# Side-chain swaps in a minibinder against the phosphatase PhoE

Target, the broad specificity phosphatase PhoE from Microbulbifer: MTKILLIRHGEAAKGPDIPDPELTALGHKQAENLAREFAAESPIALVSSPKLRTQQTARPLAKVWRRPIALEAAVTEIPSPSHIPLQKRAAWIRLLLESDWDENDAQQVAWRRGVLEYLLTLEQDTAVFCHFMVINSVVAHIRNHRKIQQFRPDYTSVTELCLKGGALELVRLGKEKSSRIL

Starting design, a 73-residue minibinder: MREEAVRKLMEKFGLSEEEAEELFDFGVENQHNQDALKEFLKEFAERTGYSFEEVKEAYKDLYKNYIQYFDIQ

The predicted pose of the binder on its target:
Amino acid sequence: MTKILLIRHGEAAKGPDIPDPELTALGHKQAENLAREFAAESPIALVSSPKLRTQQTARPLAKVWRRPIALEAAVTEIPSPSHIPLQKRAAWIRLLLESDWDENDAQQVAWRRGVLEYLLTLEQDTAVFCHFMVINSVVAHIRNHRKIQQFRPDYTSVTELCLKGGALELVRLGKEKSSRIL
Amino acid sequence: MREEAVRKLMEKFGLSEEEAEELFDFGVENQHNQDALKEFLKEFAERTGYSFEEVKEAYKDLYKNYIQYFDIQ
């Protein structure tokens, strides 16, 4: 039985011309708060997507636990289709979140398969610093549910899974973005 | 997506193009800072002549349909 934590990166800079944005000041504060919350927990393996924002989110906890951060390309955020420029990615995400998983093309199908295959290889308790769509893809798989959006994981939310007998089980969803607006 | 959002604000809430662009851009940049957002919307309402409640409703619509998706990139 292997515990897997899926942790969404902290707040990152926004902009249509920023392919790999870094954490904002608030994002760094969120990462520090996460490290404090886990300071008394027994250290486990740390893995991050190769994106700067996930690495930066993992660093405070890695420091507290005195553990290295392994990079894993499989848990990078869902790629846009090659014909969609960066400045149109938000519009594509909006459409995606209203869709089913079986409506994706080969690139997104391969990406999702890669996420699941990687998680199934884990043999020790692991915290995986990753992304909104990675977390939703895994939760939807566990639930055997067709919709892409399962929930709205907030920055530095921790979704807990258990890997048992070659199958992923959902233990607990992470905190969601507040639906309260003002 | 920005052009669509701006057009919708102009059509549904009567904002000028410049007002709609300003509301959209501020929202994308500040969607997670509730204090800054509230302060901006109050000042925006005063400056544009709309009530605070009208501006809040415009922002809620804008957030639900457009702004939130910039957070997932």
């Amino acid at each position: 039985m292997t515990k897997i934590l899926l942790i969404r990166h902290g707040e990152a800079a926004k902009g249509p011309d920023i392919p790999d944005p870094e954490l904002t000041a608030l994002g760094h504060k969120q990462a520090e708060n996460l490290a404090r919350e886990f300071a008394a927990e027994s250290p486990i393996a740390l893995v991050s997507s190769p994106k700067l924002r996930t690495q930066q989110t993992a660093r405070p906890l890695a420091k507290v636990w005195r553990r290295p951060i392994a990079l894993e390309a499989a848990v990078t955020e869902i790629p846009s289709p090659s014909h969609i420029p960066l400045q149109k990615r938000a519009a594509w995400i909006r459409l995606l979140l209203e869709s089913d998983w079986d409506e994706n093309d080969a690139q997104q199908v391969a990406w999702r398969r890669g996420v699941l295959e990687y998680l199934l290889t884990l043999e020790q308790d692991t915290a995986v610093f990753c992304h909104f769509m990675v977390i939703n893809s895994v939760v939807a798989h566990i639930r055997n549910h067709r919709k892409i959006q399962q929930f709205r994981p907030d920055y530095t939310s921790v979704t807990e899974l258990c890997l048992k007998g070659g199958a992923l089980e959902l233990v607990r969803l992470g905190k969601e973005k507040s639906s309260r607006i003002l | 997506m920005r052009e669509e959002a701006v057009r919708k604000l102009m059509e549904k809430f009567g904002l000028s193009e410049e007002e709609a662009e300003e509301l959209f851009d501020f929202g994308v940049e500040n969607q997670h800072n509730q204090d800054a957002l509230k302060e901006f919307l109050k000042e925006f309402a005063e400056r544009t002549g709309y009530s605070f409640e009208e501006v809040k409703e415009a922002y809620k619509d804008l957030y639900k349909n457009y702004i939130q998706y910039f957070d997932i990139q």

The site had three parts. The binder's C-terminal tail reached into a polar pocket around target Arg8, Arg53, Tyr155 and Lys177. Its Met1, Tyr69 and Phe70 rested on a target helix carrying Ala90, Ile93, Arg94 and Leu97. Its third and fourth helices held the target's last residues, Ile181 and Leu182.

All structures and binding outcomes here were computed, and none was measured. Target residues are labelled as such; all others belong to the binder.

## Round 1

The first variant carried Glu4Ile + Leu37Phe + Tyr63Phe + Tyr69Phe. Glu4 had formed a salt bridge with target Arg94, Leu37 and Tyr63 had touched target Leu182 and Ile181 respectively, and Tyr69 had lain along the target helix.

It underperformed the starting design in silico and was dropped. No reliable binding arrangement emerged. Losing the salt bridge or the tyrosine hydroxyls may have mattered, as may extra bulk at position 37.

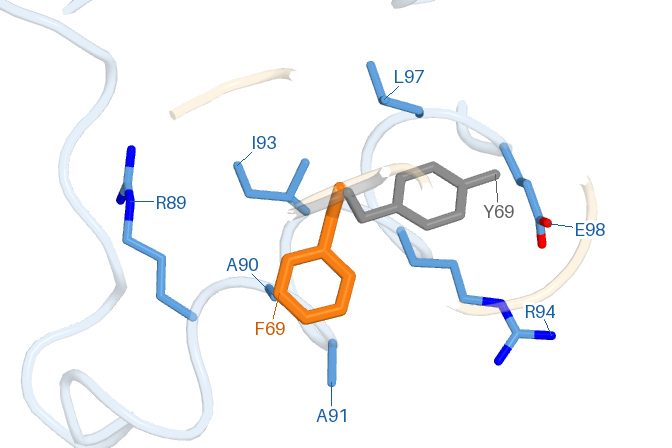
Tyr69Phe, laid onto the earlier pose, by target Arg89, Ala90, Ile93, Arg94 and Leu97 (old side chain gray, new orange, target blue). Dashes in these pictures mark polar contacts in a single prediction; a bond that most other predictions lack is treated as absent in the text.

## Round 2

Asp71Thr + Ile72Leu changed the tail. Asp71 had made salt bridges with target Arg8 and Lys177 and a hydrogen bond to target Tyr155, while Ile72 had nestled against target Ile93 and Phe132.

The pair was expected to hurt and was discarded. The binder could not be placed with confidence, plausibly because neutral threonine cannot replace a carboxylate among positive charges.

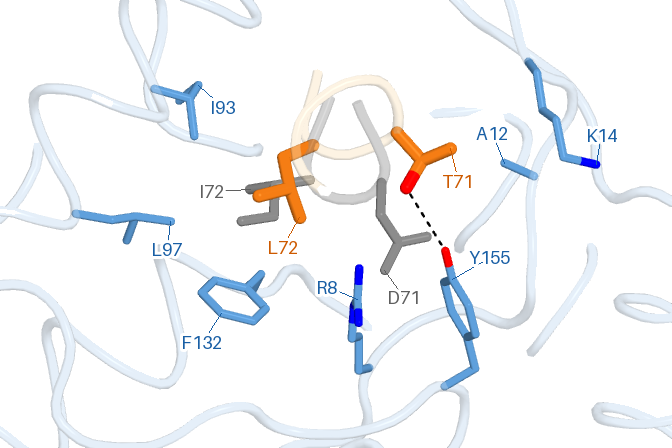
Ile72Leu + Asp71Thr among target Arg8, Lys14, Ile93, Phe132 and Tyr155.

## Round 3

Lys56Val + Tyr66Gln + Gln68Asp + Tyr69Val all fell in helix 4. Lys56 had touched target Leu182, both tyrosines had leaned on the target helix, and Gln68 had grazed target Arg152.

This variant was expected to be a weaker binder, so the starting design stayed. Its placement was uncertain. Removing the aromatic rings probably left the target helix poorly covered.

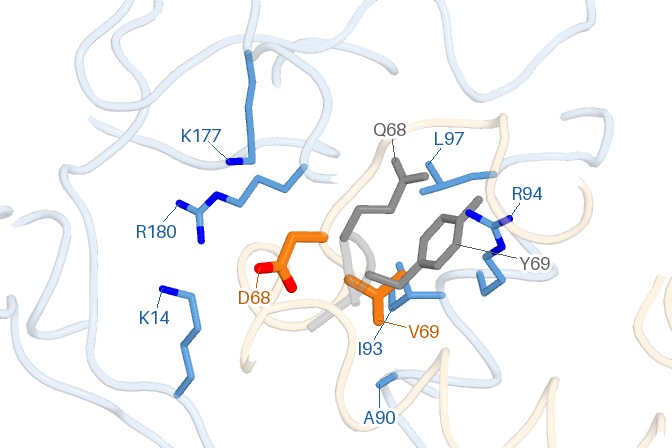
Tyr69Val + Gln68Asp with target Lys14, Ile93, Arg94, Leu97 and Lys177.

## Round 4

Next came His32Ser + Leu41Val. His32, in a loop, had contacted target Glu11 and Tyr155, hydrogen-bonding to the latter. Leu41, in helix 3, had touched target Leu182.

The variant outperformed the start in silico and became the best design so far. Ser32 hydrogen-bonded to target Glu11, while Val41 hardly reached target Leu182. Gln31 and Asp71 both gained contact with target Lys14, Asp71 through a salt bridge. The small serine may have made room for that lysine.

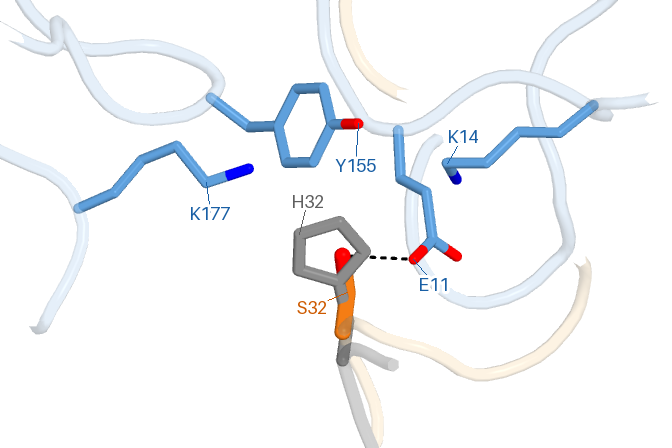
His32Ser beside target Glu11, Lys14, Tyr155 and Lys177.

## Round 5

In Arg7Glu + Lys64Tyr + Phe70Tyr, only Phe70 had had a lasting partner, target Ala90.

The set was predicted to be advantageous and was kept. Tyr64, in helix 4, met target Ile181 and hydrogen-bonded to the backbone of target Ser179. Tyr70 stayed on target Ala90, Glu7 remained off the interface, and Gln73 gained a hydrogen bond to the backbone of target Ala13. Tyr64's hold on the target's tail seemed the likeliest contributor, though it was not tested alone.

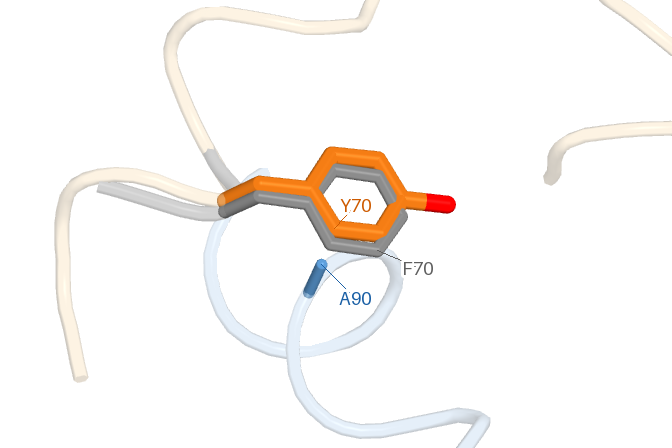
Phe70Tyr next to target Ala90.

## Round 6

This round tried Glu21Lys + Gln34Pro + Leu37Ile + Ile72Val. Gln34 had hydrogen-bonded to the backbone of target Leu182, which Leu37 by now only brushed. Ile72 had touched target Ile93 and Phe132, and Glu21 had lacked a target partner.

These swaps were expected to help and were carried forward. Pro34 settled against target Arg180, Ile181 and Leu182, Ile37 engaged target Leu182, and Val72 added target Met133. Asp35 formed a salt bridge with target Arg180, although Gln31 left target Lys14. Proline, often comfortable early in a helix, may have given the target's tail a compact, rigid seat.

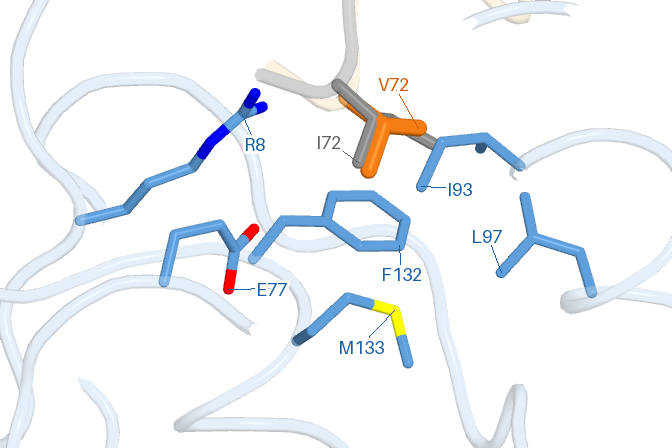
Ile72Val among target Ile93, Leu97, Phe132 and Met133.

## Round 7

Phe44Leu + Gln68Tyr paired a helix 3 position outside the interface with a glutamine that had skimmed target Arg152.

The pair was predicted to be damaging and was set aside. Tyr68 touched target Leu97 and Arg152 and hydrogen-bonded to target Gln149, but backbone hydrogen bonds from Asp71 to target Tyr155 and from Gln73 to target His9 disappeared. The new ring may have nudged the binder's tail, or Leu44 may have loosened the fold.

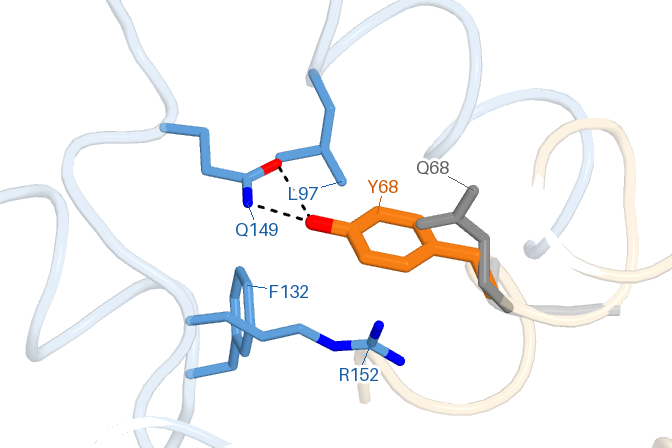
Gln68Tyr with target Leu97, Phe132, Gln149 and Arg152.

## Round 8

The swaps were Met1Glu + Lys60Val + Tyr63Ile. Met1 had covered target Ala90 and Ala91. Lys60 and Tyr63 had flanked target Ile181, with Tyr63 also hydrogen-bonding to target Arg152.

The variant underperformed by a wide margin in silico and was rejected. With no trustworthy complex, the cause stayed open. Shorter, beta-branched residues may have failed to enclose target Ile181, and glutamate is a poor partner for alanines.

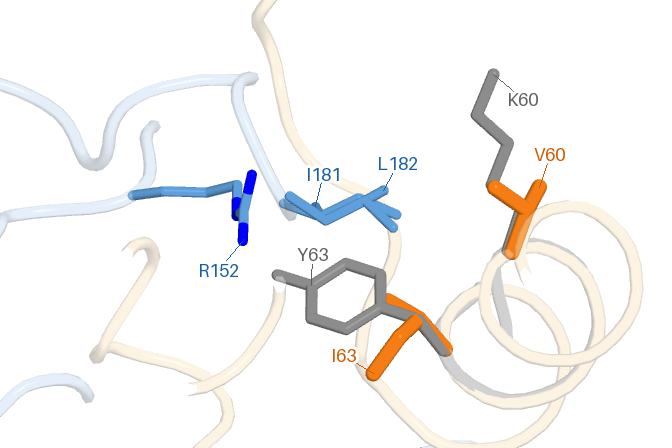
Lys60Val + Tyr63Ile, laid onto the earlier pose, near target Arg152, Ile181 and Leu182.

## Round 9

Pro34Leu + Lys60Glu + Val72Ile altered the proline against the target's tail, the lysine on target Ile181, and the valine on target Ile93, Phe132 and Met133.

The combination was expected to hurt greatly and was not kept. Leu34 retained only target Ile181, and Ile72 missed target Met133. Glu60 hydrogen-bonded to the backbone of target Ile181 and Leu182, while Asp35 lost target Arg180 and Tyr63 lost its bond to target Arg152. The target's tail had apparently shifted into a less favorable position.

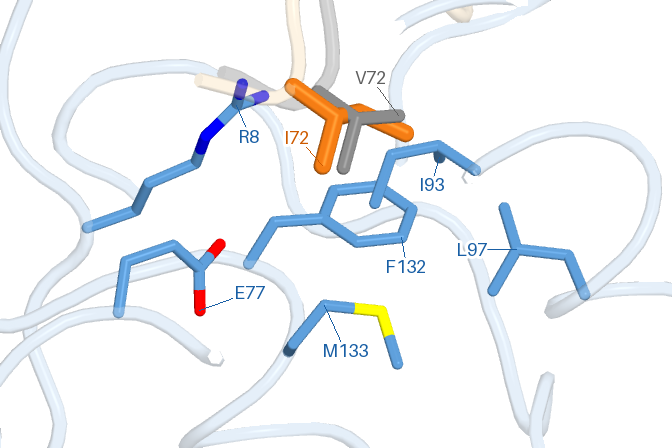
Val72Ile among target Ile93, Leu97, Phe132 and Met133.

## Round 10

Phe13Tyr + Gln68Tyr revisited the glutamine at the fringe of target Arg152, alongside a helix 1 residue with no lasting target contact.

The result was expected to be a weaker binder than the best design so far, which stood. Tyr68 again hydrogen-bonded to target Gln149. Asp71 gained a salt bridge with target Arg152 but again lost its backbone bond to target Tyr155. The repetition suggested that Tyr68 disturbed the binder's tail despite adding contacts.

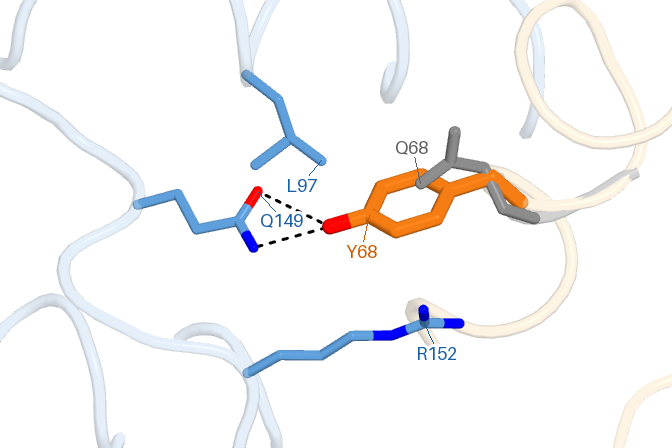
Gln68Tyr beside target Leu97, Gln149 and Arg152.

## Round 11

Met1Val + Tyr63Met + Tyr69Gln followed. Met1 had touched target Ala90 and Ala91, Tyr63 had engaged target Arg152 and Ile181, and Tyr69 had covered target Ile93, Arg94 and Leu97.

The set was predicted to be severely damaging and was dropped. No dependable bound structure resulted. Flexible side chains probably could not replace the broad rings, and methionine lacks the hydroxyl of Tyr63.

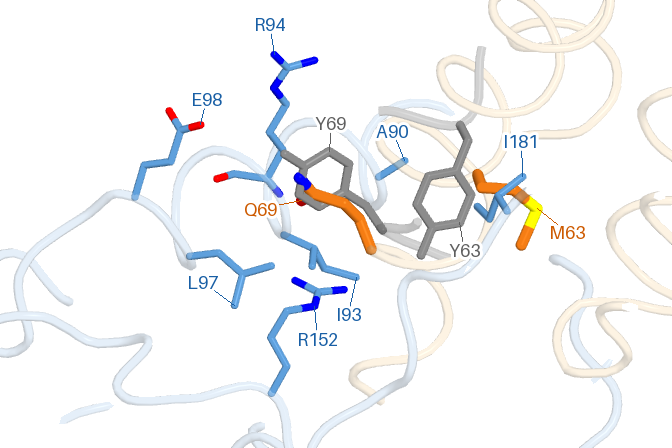
Tyr69Gln + Tyr63Met with target Ile93, Arg94, Leu97, Arg152 and Ile181.

## Round 12

Phe13Tyr + Glu19Gln + Tyr50Lys lay in helix 1, helix 2 and a loop. None of the old residues had consistently touched the target.

The variant outperformed the best design so far in silico and replaced it. The new residues also stayed off the interface, and only Gln31's contact with target Lys14 returned. The contacts did not explain the gain. The presence of Tyr13 here did point further toward Tyr68 as the liability in round 10.

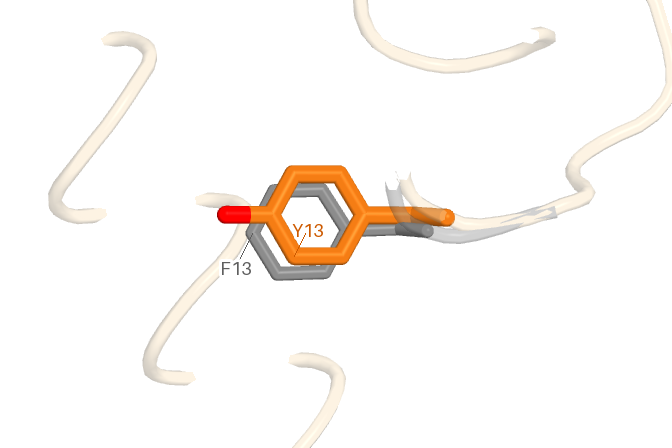
Phe13Tyr, with no target residue near enough to draw.

## Round 13

Of the positions in Glu29Asp + Lys38Gln + Tyr59Asp, Lys38 had touched target Leu182 and Tyr59 target Ile181, while Glu29 had no regular target partner.

The variant was expected to be a much weaker binder and was discarded. Gln38 kept its contact and Asp59 formed a salt bridge with target Arg180, but Pro34 lost the target's tail altogether. Trading a ring for a charge may have drawn in the arginine at the expense of nonpolar packing.

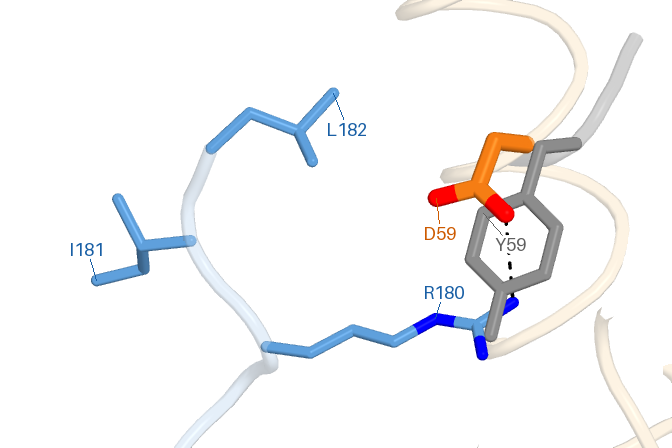
Tyr59Asp near target Arg180, Ile181 and Leu182.

## Round 14

Pro34Tyr + Lys60Tyr + Tyr66Trp introduced larger side chains. Pro34 had lain against target Arg180 through Leu182, Lys60 had touched target Ile181, and Tyr66 had scarcely reached target Arg94.

The variant underperformed heavily in silico and was set aside. Tyr34 held only target Ile181, Tyr60 met target Arg180 and Leu182, and Trp66 remained marginal. Asp35 lost its salt bridge and Tyr59 lost target Ile181. The added bulk had probably displaced the target's tail.

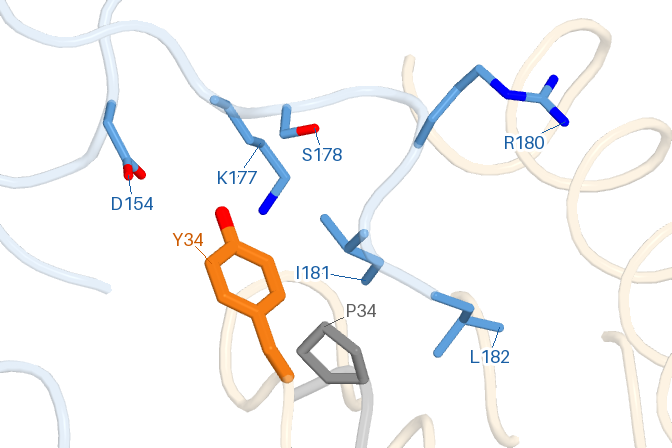
Pro34Tyr with target Lys177, Arg180, Ile181 and Leu182.

## Round 15

This variant carried Met1Asp + Val41Phe + Tyr59Phe + Tyr63Asp. Met1 had rested on target Ala90, Ala91 and Arg94, Val41 on target Leu182, and both tyrosines on target Ile181. Tyr63 had also bonded to target Arg152.

The swaps were expected to hurt badly and were rejected. The binding arrangement was unresolved. Aspartates at positions that had supplied nonpolar surface were plausible causes, though Phe41 could also have crowded the site.

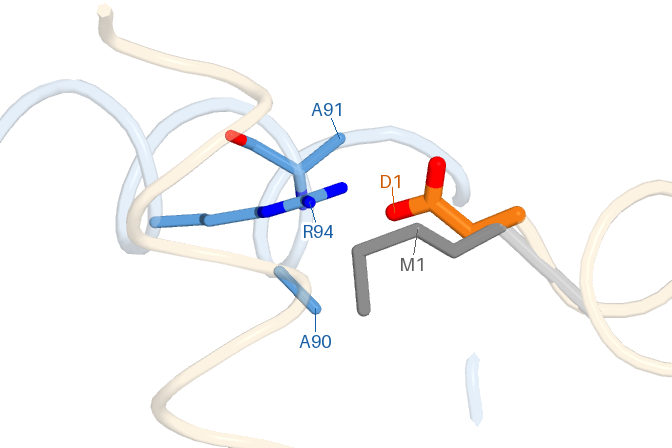
Met1Asp, laid onto the earlier pose, by target Ala90, Ala91 and Arg94.

## Round 16

Tyr63Trp + Tyr70Gln + Asp71Tyr changed helix 4. Tyr63 had engaged target Arg152 and Ile181, Tyr70 had touched target Ala90, and Asp71 had paired with target Arg8, Lys14 and Lys177.

The changes were predicted to be highly damaging and were not kept. As in round 2, a variant lacking Asp71 had no convincing placement. This suggested that the basic cluster needed a carboxylate, although neither round isolated that swap.

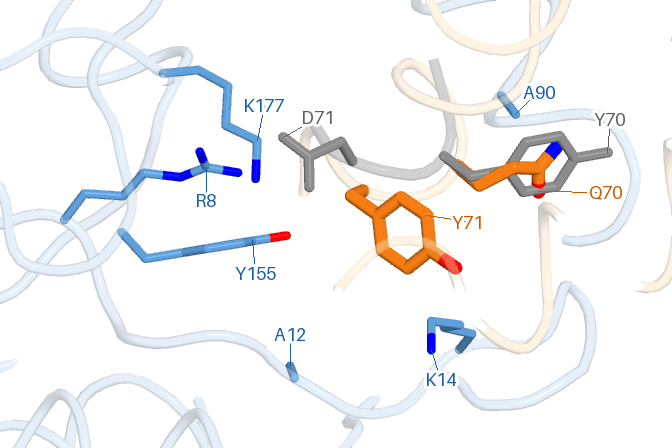
Asp71Tyr + Tyr70Gln among target Arg8, Lys14, Ala90, Tyr155 and Lys177.

## Round 17

Next was Ser32Asp + Val72Leu + Gln73Leu. Ser32 had hydrogen-bonded to target Glu11, and Val72 had touched target Ile93, Phe132 and Met133. Gln73 had bonded through its backbone to target His9 and His131, and through its side chain to target Ala13.

The variant underperformed in silico and was dropped. Asp32 formed salt bridges with target Lys14 and Lys177 but sat near the like-charged target Glu11, and Asp71 lost its bridge to target Lys14. Leu72 exchanged target Met133 for target Leu97, and Leu73 moved to target Arg89 and Ala90. Competing acids and a displaced binder tail were both possible costs.

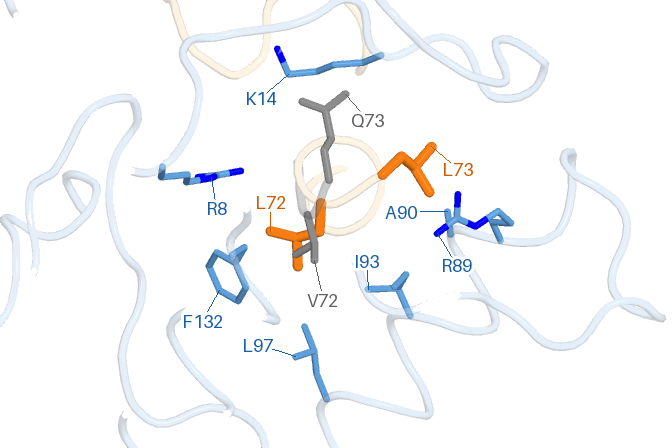
Gln73Leu + Val72Leu with target Arg89, Ala90, Ile93, Leu97 and Phe132.

## Round 18

Pro34Tyr + Tyr63Phe + Gln73Ile replaced the proline on the target's tail, the tyrosine bonded to target Arg152, and the glutamine by target His9, Ala13 and His131.

This design was expected to be a far weaker binder and was discarded. Tyr34 and Phe63 each kept only target Ile181, and Ile73 lost the bonds to target Ala13 and His131. Asp35 lost target Arg180, as it had whenever Pro34 was replaced, suggesting that the proline helped position the target's tail.

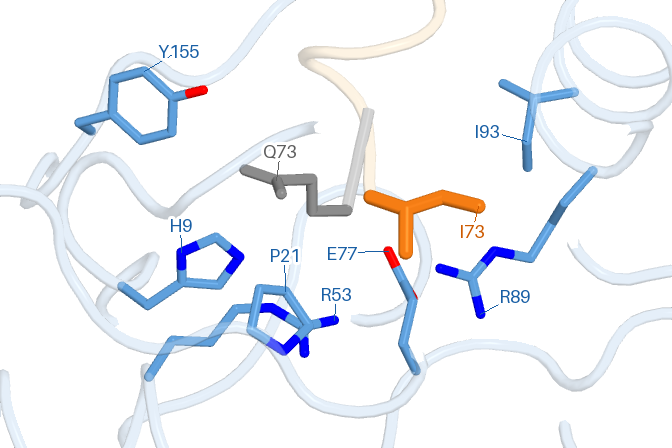
Gln73Ile among target His9, Arg53, Arg89 and Ile93.

## What the predictions favored

The best design overall came from round 12. It combined the swaps of rounds 4, 5, 6 and 12 and far outperformed the start in silico, with a confidently predicted interface.

Final design: MREEAVEKLMEKYGLSEEQAKELFDFGVENQSNPDAIKEFVKEFAERTGKSFEEVKEAYKDLYYNYIQYYDVQ

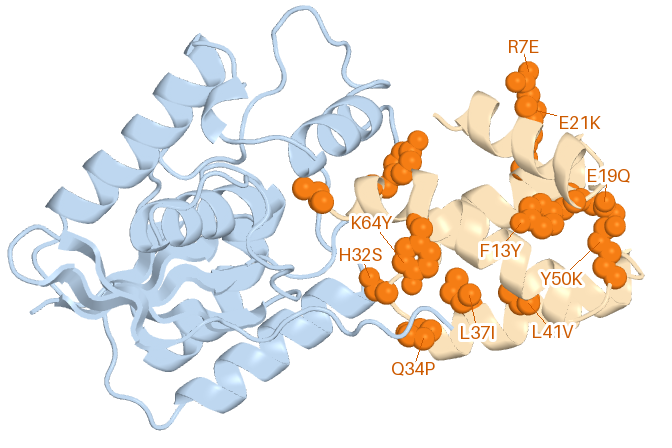
The final complex, with the target pale blue, the binder pale orange and side chains that differ from the start as orange spheres.

Because swaps always came in groups, the preferences at single positions remained inferences. In the polar pocket, the predictions favored a carboxylate at 71 for target Arg8, Lys14 and Lys177, a compact valine at 72, a polar glutamine at 73, and a small, neutral serine at 32. On the target helix, they favored nonpolar Met1 and aromatic rings at 69 and 70.

Around target Ile181 and Leu182, the preferred lining was Pro34, aliphatic residues at 37 and 41, the long chain of Lys60, and tyrosines at 59, 63 and 64. At its edge, Asp35 paired with target Arg180 and Tyr63 with target Arg152.

The predictions argued against bulk at 34, tyrosine at 68, acids at 1, 32, 59, 60 or 63, a nonpolar residue at 73, and losing Asp71 or Tyr69. New contacts did not rescue designs that loosened the fit of either the binder's tail or the target's.